Scientist: The target is the cyanophage baseplate Pam3 plug gp18 domain-containing protein from Acinetobacter.

Target sequence: MAIFELPLQTGSQEFYTTLNGKTYKLRLIWRDPIGWFLDIHDVADLPLANGIAVVTGVNLIKQYQHLIKGELWVYTDGLENPDYKSVGSTLKLYWVDP

Starting binder: SDNETQDEVEAAFEKATAKQMKILSRKMMRLFERLAKKKDKKGLKRHLKFLKKLEKKFGKEVEETGTEDAEAALFVVKLVMRKTEEALAAQ

Predicted structure:
Amino acid sequence: MAIFELPLQTGSQEFYTTLNGKTYKLRLIWRDPIGWFLDIHDVADLPLANGIAVVTGVNLIKQYQHLIKGELWVYTDGLENPDYKSVGSTLKLYWVDP
Amino acid sequence: SDNETQDEVEAAFEKATAKQMKILSRKMMRLFERLAKKKDKKGLKRHLKFLKKLEKKFGKEVEETGTEDAEAALFVVKLVMRKTEEALAAQ
Repeated sequence: MAIFELPLQTGSQEFYTTLNGKTYKLRLIWRDPIGWFLDIHDVADLPLANGIAVVTGVNLIKQYQHLIKGELWVYTDGLENPDYKSVGSTLKLYWVDP
Repeated sequence: SDNETQDEVEAAFEKATAKQMKILSRKMMRLFERLAKKKDKKGLKRHLKFLKKLEKKFGKEVEETGTEDAEAALFVVKLVMRKTEEALAAQ
């Protein structure tokens, strides 16, 4: 079993990370007043998933298993819906290897 | 402070449905935090064994039903298992 936290900074951000032996570019965007959204591109900047709502209680990439092998989950310390200040603070993003 | 014993907390989780695990996830994390703060190696080892039973239970439920509640329950169990393993390795 391998679960990894993906460290987040405050504010909208973009970073590369290697997950299950493949490198992805993750972009986290605050879209006021709606919420946080996630885009996932490969290293060639091909969009694999765009506009994923960042919410608790679901595998964020369940519908992308043909492109991205693994799971992405959000956990917060008691907050069910992330707000702007949660990213870089109480909101944790976790990857689960297949 | 949390006055529930490890036995009482684990008994509640053993009876919990997948839906109830979402509500109880904070209590499970708090139990882990208490055991880790006290450096209770025996309690952590026992807790890990218990969590492996829950992982098997909810893993089977995910395979059989595929519901979001079962998937979320399994994720929470795996997360606390990982943290418990890390705490044991640090001792």

Colleague: All structures and binding outcomes here are computed predictions, with nothing measured in an experiment.

Scientist: What happens with F75V, in the binder's fourth helix?

Colleague: The modelled interaction gets far weaker. F75 lies against the target's W73, Y94 and V96, and with valine the binder has no reliable placement. A short, branched side chain probably cannot cover the hydrophobic surface that the ring spans.

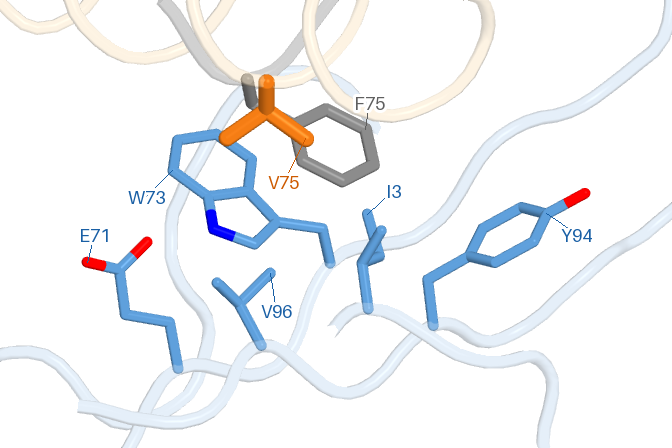
F75V near target I3, W73, Y94 and V96, with the old side chain gray, the new one orange and target residues blue. Only one of the repeated predictions is pictured each time, with dashes for its possible hydrogen bonds; a bond that most other predictions lack is treated as absent in the text.

Scientist: What about F75M with K78I, on the same helix?

Colleague: That variant is predicted to bind much worse, and its position on the target is uncertain. Binder K78 only grazes target I3, so I suspect the lost ring at 75, which flexible methionine may imitate poorly. The pair cannot separate the two effects, though.

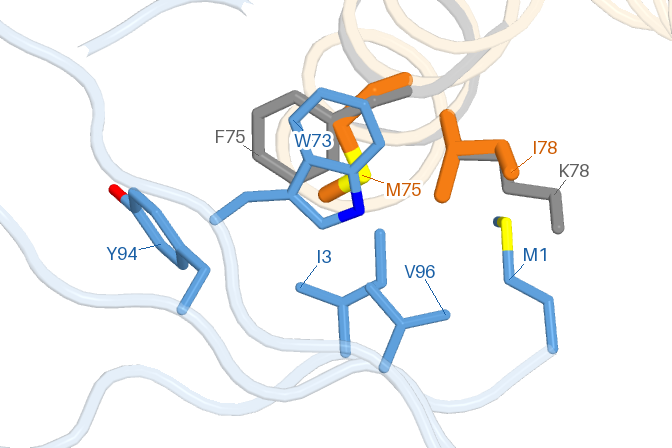
F75M and K78I laid onto the incumbent's pose, with target M1, I3, W73, Y94 and V96.

Scientist: And E68I with E71V, earlier in that helix?

Colleague: Together they are predicted to be very damaging. Binder E68 just brushes target G57 and V58, but E71 rests against K62 and W73 and forms a salt bridge with that lysine. No dependable pose remains, plausibly because two hydrophobic side chains offer nothing to the lysine's positive charge.

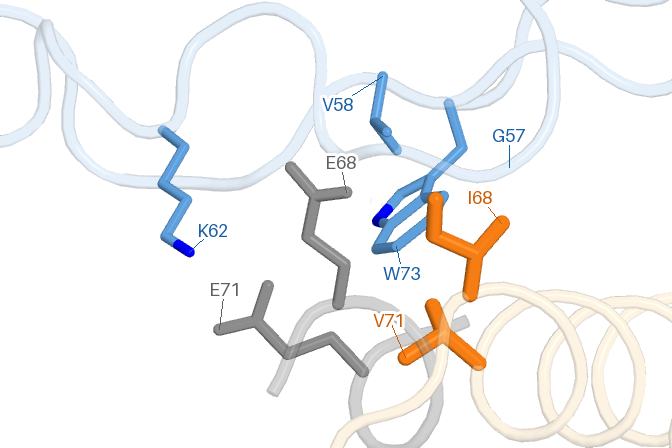
E68I and E71V with target G57, V58, K62 and W73.

Scientist: How does E71Q do alone?

Colleague: It underperforms in silico. The glutamine leaves target K62 and W73 and makes only glancing contact with K92 and Y94. Since it has nearly the shape of glutamate without the charge, the salt bridge seems to help hold this helix in place.

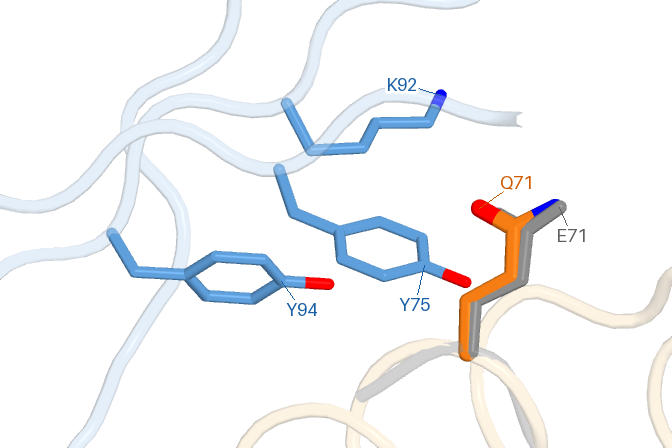
E71Q with target Y75, K92 and Y94, the old binder laid onto the new pose.

Scientist: Suppose the binder takes F75W and L79R, a helical turn apart.

Colleague: That is predicted to diminish binding sharply. In the incumbent, still the starting design, L79 nestles against target Y75 and Y94, next to the patch under F75. The variant finds no convincing fit. Tryptophan may be too bulky, or arginine may bring a charge where it is hard to bury.

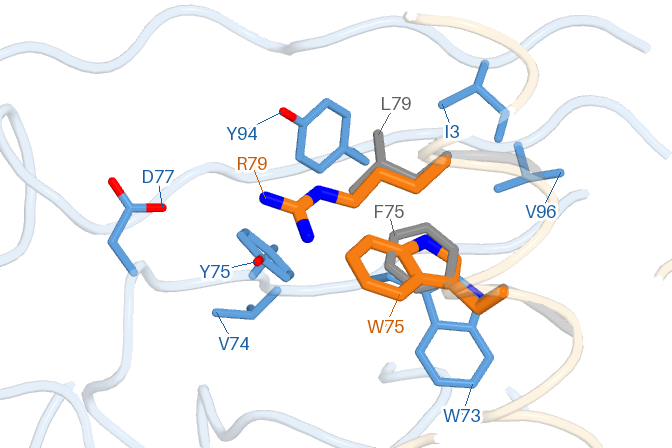
F75W and L79R laid onto the incumbent's pose, with target residues including W73, Y75, D77, Y94 and V96.

Scientist: What of T5S, in a binder loop, with A72L in the fourth helix?

Colleague: Predicted binding is worse. Position 5 has no consistent contact either way. Binder A72 sits against target G57 and W73, whereas the leucine meets Y94 in a different pose. That suggests leucine fits the original site poorly, though its effect is not isolated.

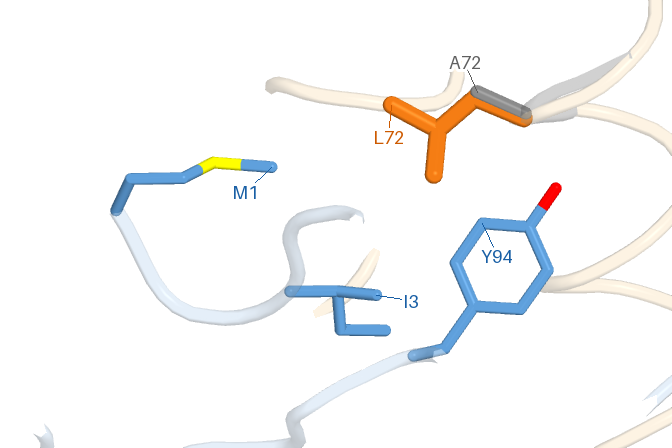
A72L with target M1, I3 and Y94, the old binder laid onto the new pose.

Scientist: And L79S by itself?

Colleague: It underperforms badly in silico. With serine replacing the leucine that covers target Y75 and Y94, the binder cannot be placed with confidence. A small polar group likely leaves those two rings without a nonpolar partner.

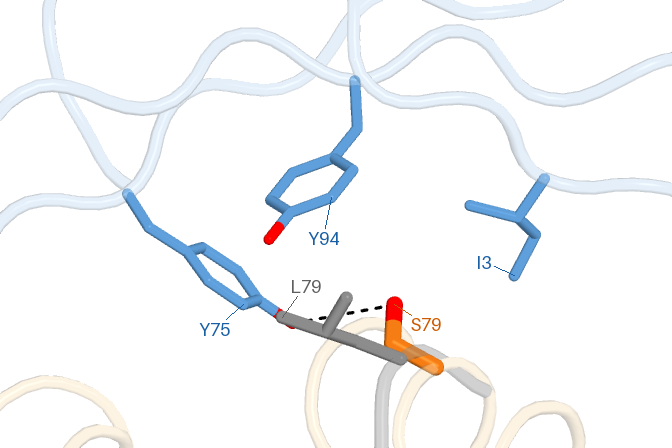
L79S with target I3, Y75 and Y94.

Scientist: How about L79M with K83D, one turn further along?

Colleague: The modelled interaction becomes much weaker, with no settled arrangement. Binder K83 only skims target Y94, while L79 contacts both tyrosines. Methionine keeps the hydrophobic character but changes the shape, and aspartate reverses a charge and is less suited to a helix. Either could be responsible.

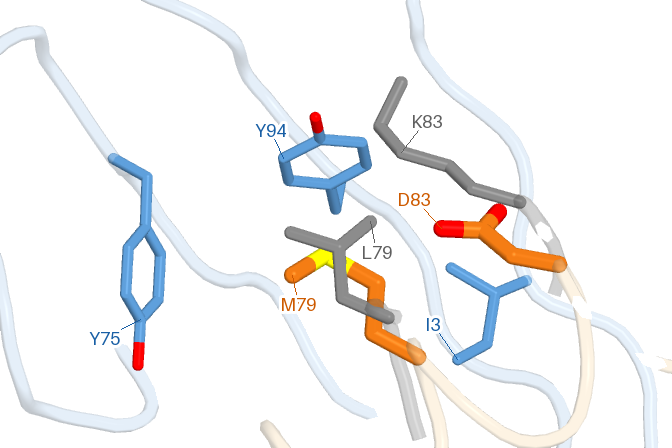
L79M and K83D with target I3, Y75 and Y94.

Scientist: What do E68Q and A72D do together?

Colleague: They are predicted to be severely damaging, and no trustworthy pose emerges. The binder loses an acid at the edge of the interface and gains one where alanine meets target G57 and W73. Pressing a carboxylate into that spot may be costly, though the swap at 68 could also contribute.

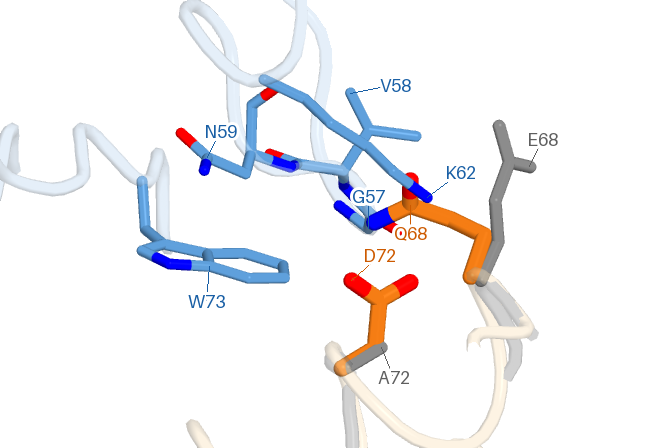
E68Q and A72D laid onto the incumbent's pose, with target G57, V58, N59, K62 and W73.

Scientist: Take S25Q, in the binder's second helix, with F75S.

Colleague: This variant is predicted to bind far worse and has no clear docking position. S25 makes only faint contact with target Y75, so removing the phenylalanine from target W73, Y94 and V96 is the likelier cause. That reading agrees with F75V alone.

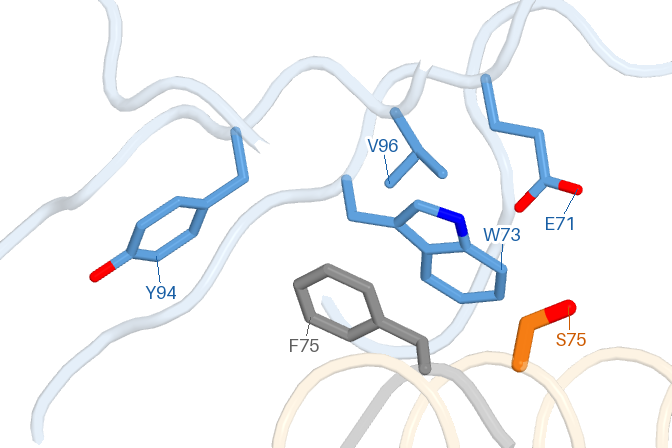
F75S with target W73, Y94 and V96.

Scientist: What does E71S do?

Colleague: It greatly weakens the modelled interaction, leaving the binder's placement in doubt. Serine is neutral and short, so it presumably gives up both the salt bridge to target K62 and the stretch of side chain that lies along W73.

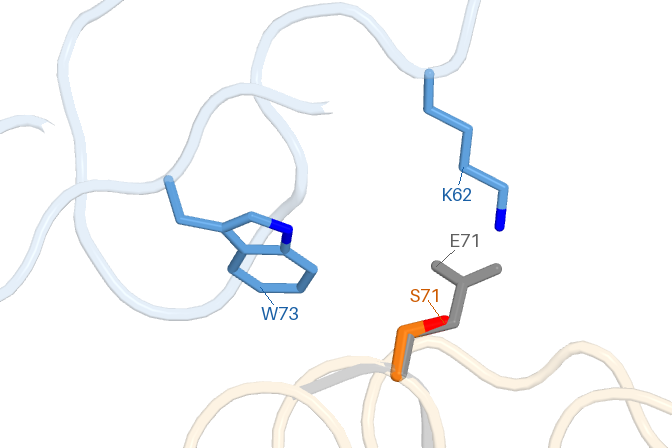
E71S laid onto the incumbent's pose, with target K62 and W73.

Scientist: And E71L with E85R, toward the far end of that helix?

Colleague: The pair falls far behind the incumbent in silico, without a reliable pose. Binder E85 has no regular partner on the target. Leucine at 71 offers bulk but cannot pair with the charge on target K62, a shortcoming it shares with valine, glutamine and serine, and the more probable explanation.

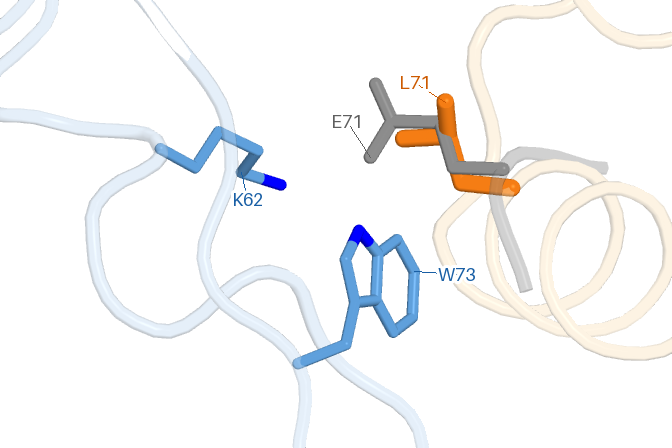
E71L with target K62 and W73.

Scientist: What about R26E, in the second helix, with A72I?

Colleague: Binding is predicted to diminish greatly, and the geometry of the complex becomes uncertain. Binder R26 donates a hydrogen bond to the backbone of target D77. Glutamate cannot do that and may be repelled by the aspartate, while branched isoleucine may crowd target G57 and W73. Neither swap can be singled out.

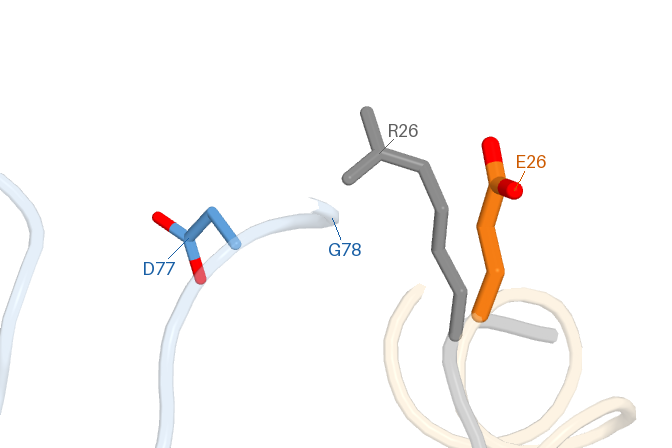
R26E laid onto the incumbent's pose, with target D77 and G78.

Scientist: How does V76Q, in the fourth helix, fare?

Colleague: It is predicted to boost binding, and this variant becomes the incumbent. The valine has no lasting contact, whereas glutamine lies against target Y75, probably thanks to its longer reach. Elsewhere, R30 on the binder's second helix gains a salt bridge with target D77, so some of the benefit may be indirect.

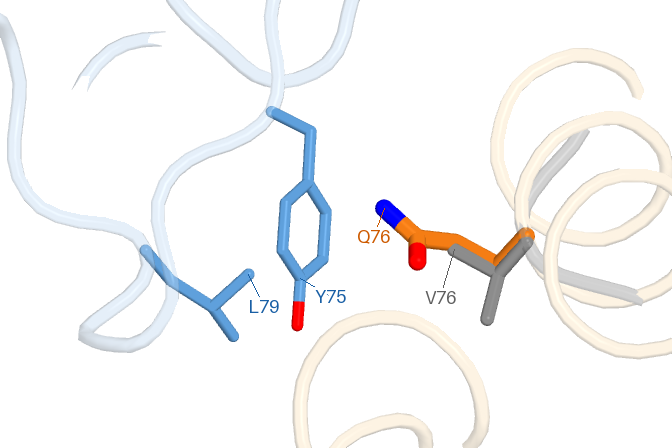
V76Q with target Y75 and L79.

Scientist: With Q76 in place, what about E68D and A72N?

Colleague: The modelled interaction gets stronger, and both swaps are kept. Where E68 hardly reaches the target, D68 rests on V58 and forms a salt bridge with K62. N72 retains alanine's contacts with target G57 and W73, and binder F75 picks up target I3. The shorter acid may position its charge better, and a compact neutral amide seems to fit at 72, but the credit belongs to the pair.

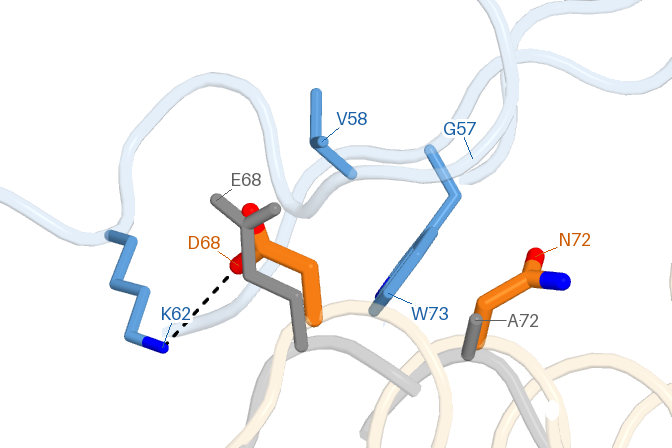
E68D and A72N with target G57, V58, K62 and W73.

Scientist: And F13L, in the first helix, with R82S in the fourth?

Colleague: That combination outperforms the incumbent in silico and replaces it. Neither residue at 13 engages the target consistently, and R82 leans on target I3 while serine scarcely reaches it. The contacts do not explain this gain, or show which swap supplies it.

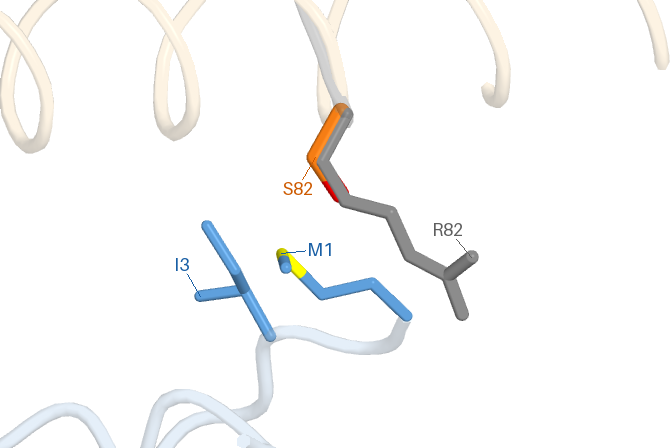
R82S with target M1 and I3.

Scientist: What happens with T67W, in the loop before the fourth helix, and N72M?

Colleague: They are predicted to bind worse, so the incumbent stays. Binder T67 lightly touches target K62, and tryptophan finds no stable contact. Methionine still meets target G57 and W73, and binder R26 even gains a salt bridge with D77. Extra bulk might disturb the arrangement around target K62, but the contacts give no clear cause.

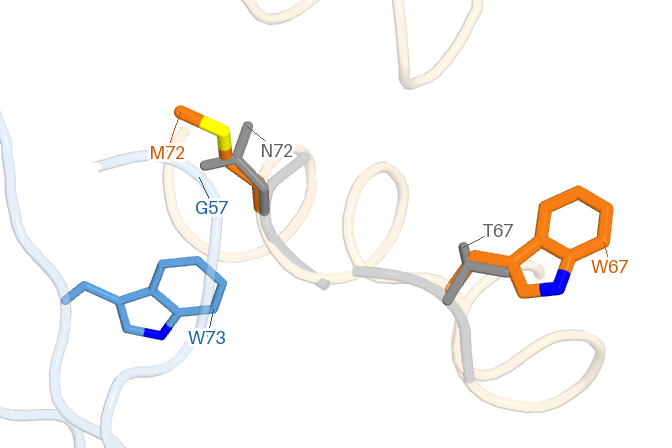
T67W and N72M with target G57 and W73.

Scientist: And R30H, in the second helix?

Colleague: It is predicted to be tolerated, with essentially no change, and the incumbent keeps its arginine. Histidine trades the salt bridge with target D77 for a hydrogen bond and close packing against the same residue. Apparently either way of engaging that aspartate serves.

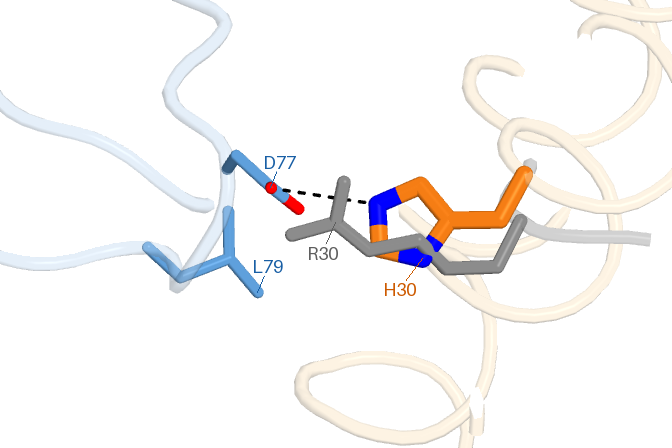
R30H with target D77 and L79.

Scientist: Which design comes out best overall?

Colleague: The one carrying F13L, E68D, A72N, V76Q and R82S. It is predicted to bind far better than the start, and its interface is modelled with confidence.

Its sequence: SDNETQDEVEAALEKATAKQMKILSRKMMRLFERLAKKKDKKGLKRHLKFLKKLEKKFGKEVEETGTDDAENALFQVKLVMSKTEEALAAQ

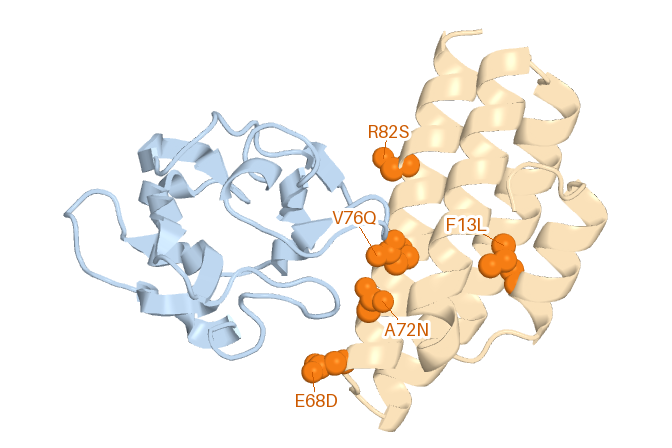
The whole final complex, with the target pale blue, the binder pale orange and side chains that differ from the start as orange spheres.

Scientist: So what does this target want from a binder?

Colleague: The predictions favor a helix that lays hydrophobic side chains across the aromatic residues of the target's strands. That means phenylalanine at binder position 75, against target W73, Y94 and V96, and leucine at 79, against target Y75 and Y94. Glutamine at 76 and methionine at 29 add further cover for target Y75.

Beside that patch, they favor acids for the target's loop residue K62: glutamate at 71, and aspartate at 68 together with a compact, neutral asparagine at 72. The backbone of binder G66 also hydrogen bonds to that lysine. Arginine or histidine at 30 can partner target D77, while binder R26 and K78 rest on target L79 and M1, respectively.

The clearest things to avoid, by these predictions, are shrinking binder positions 75 or 79 and removing the charge at 71. Other replacements at 75 and 79, a bulky hydrophobic or acidic residue at 72, and an acid at 26 also look unfavorable, though that evidence comes only from paired swaps.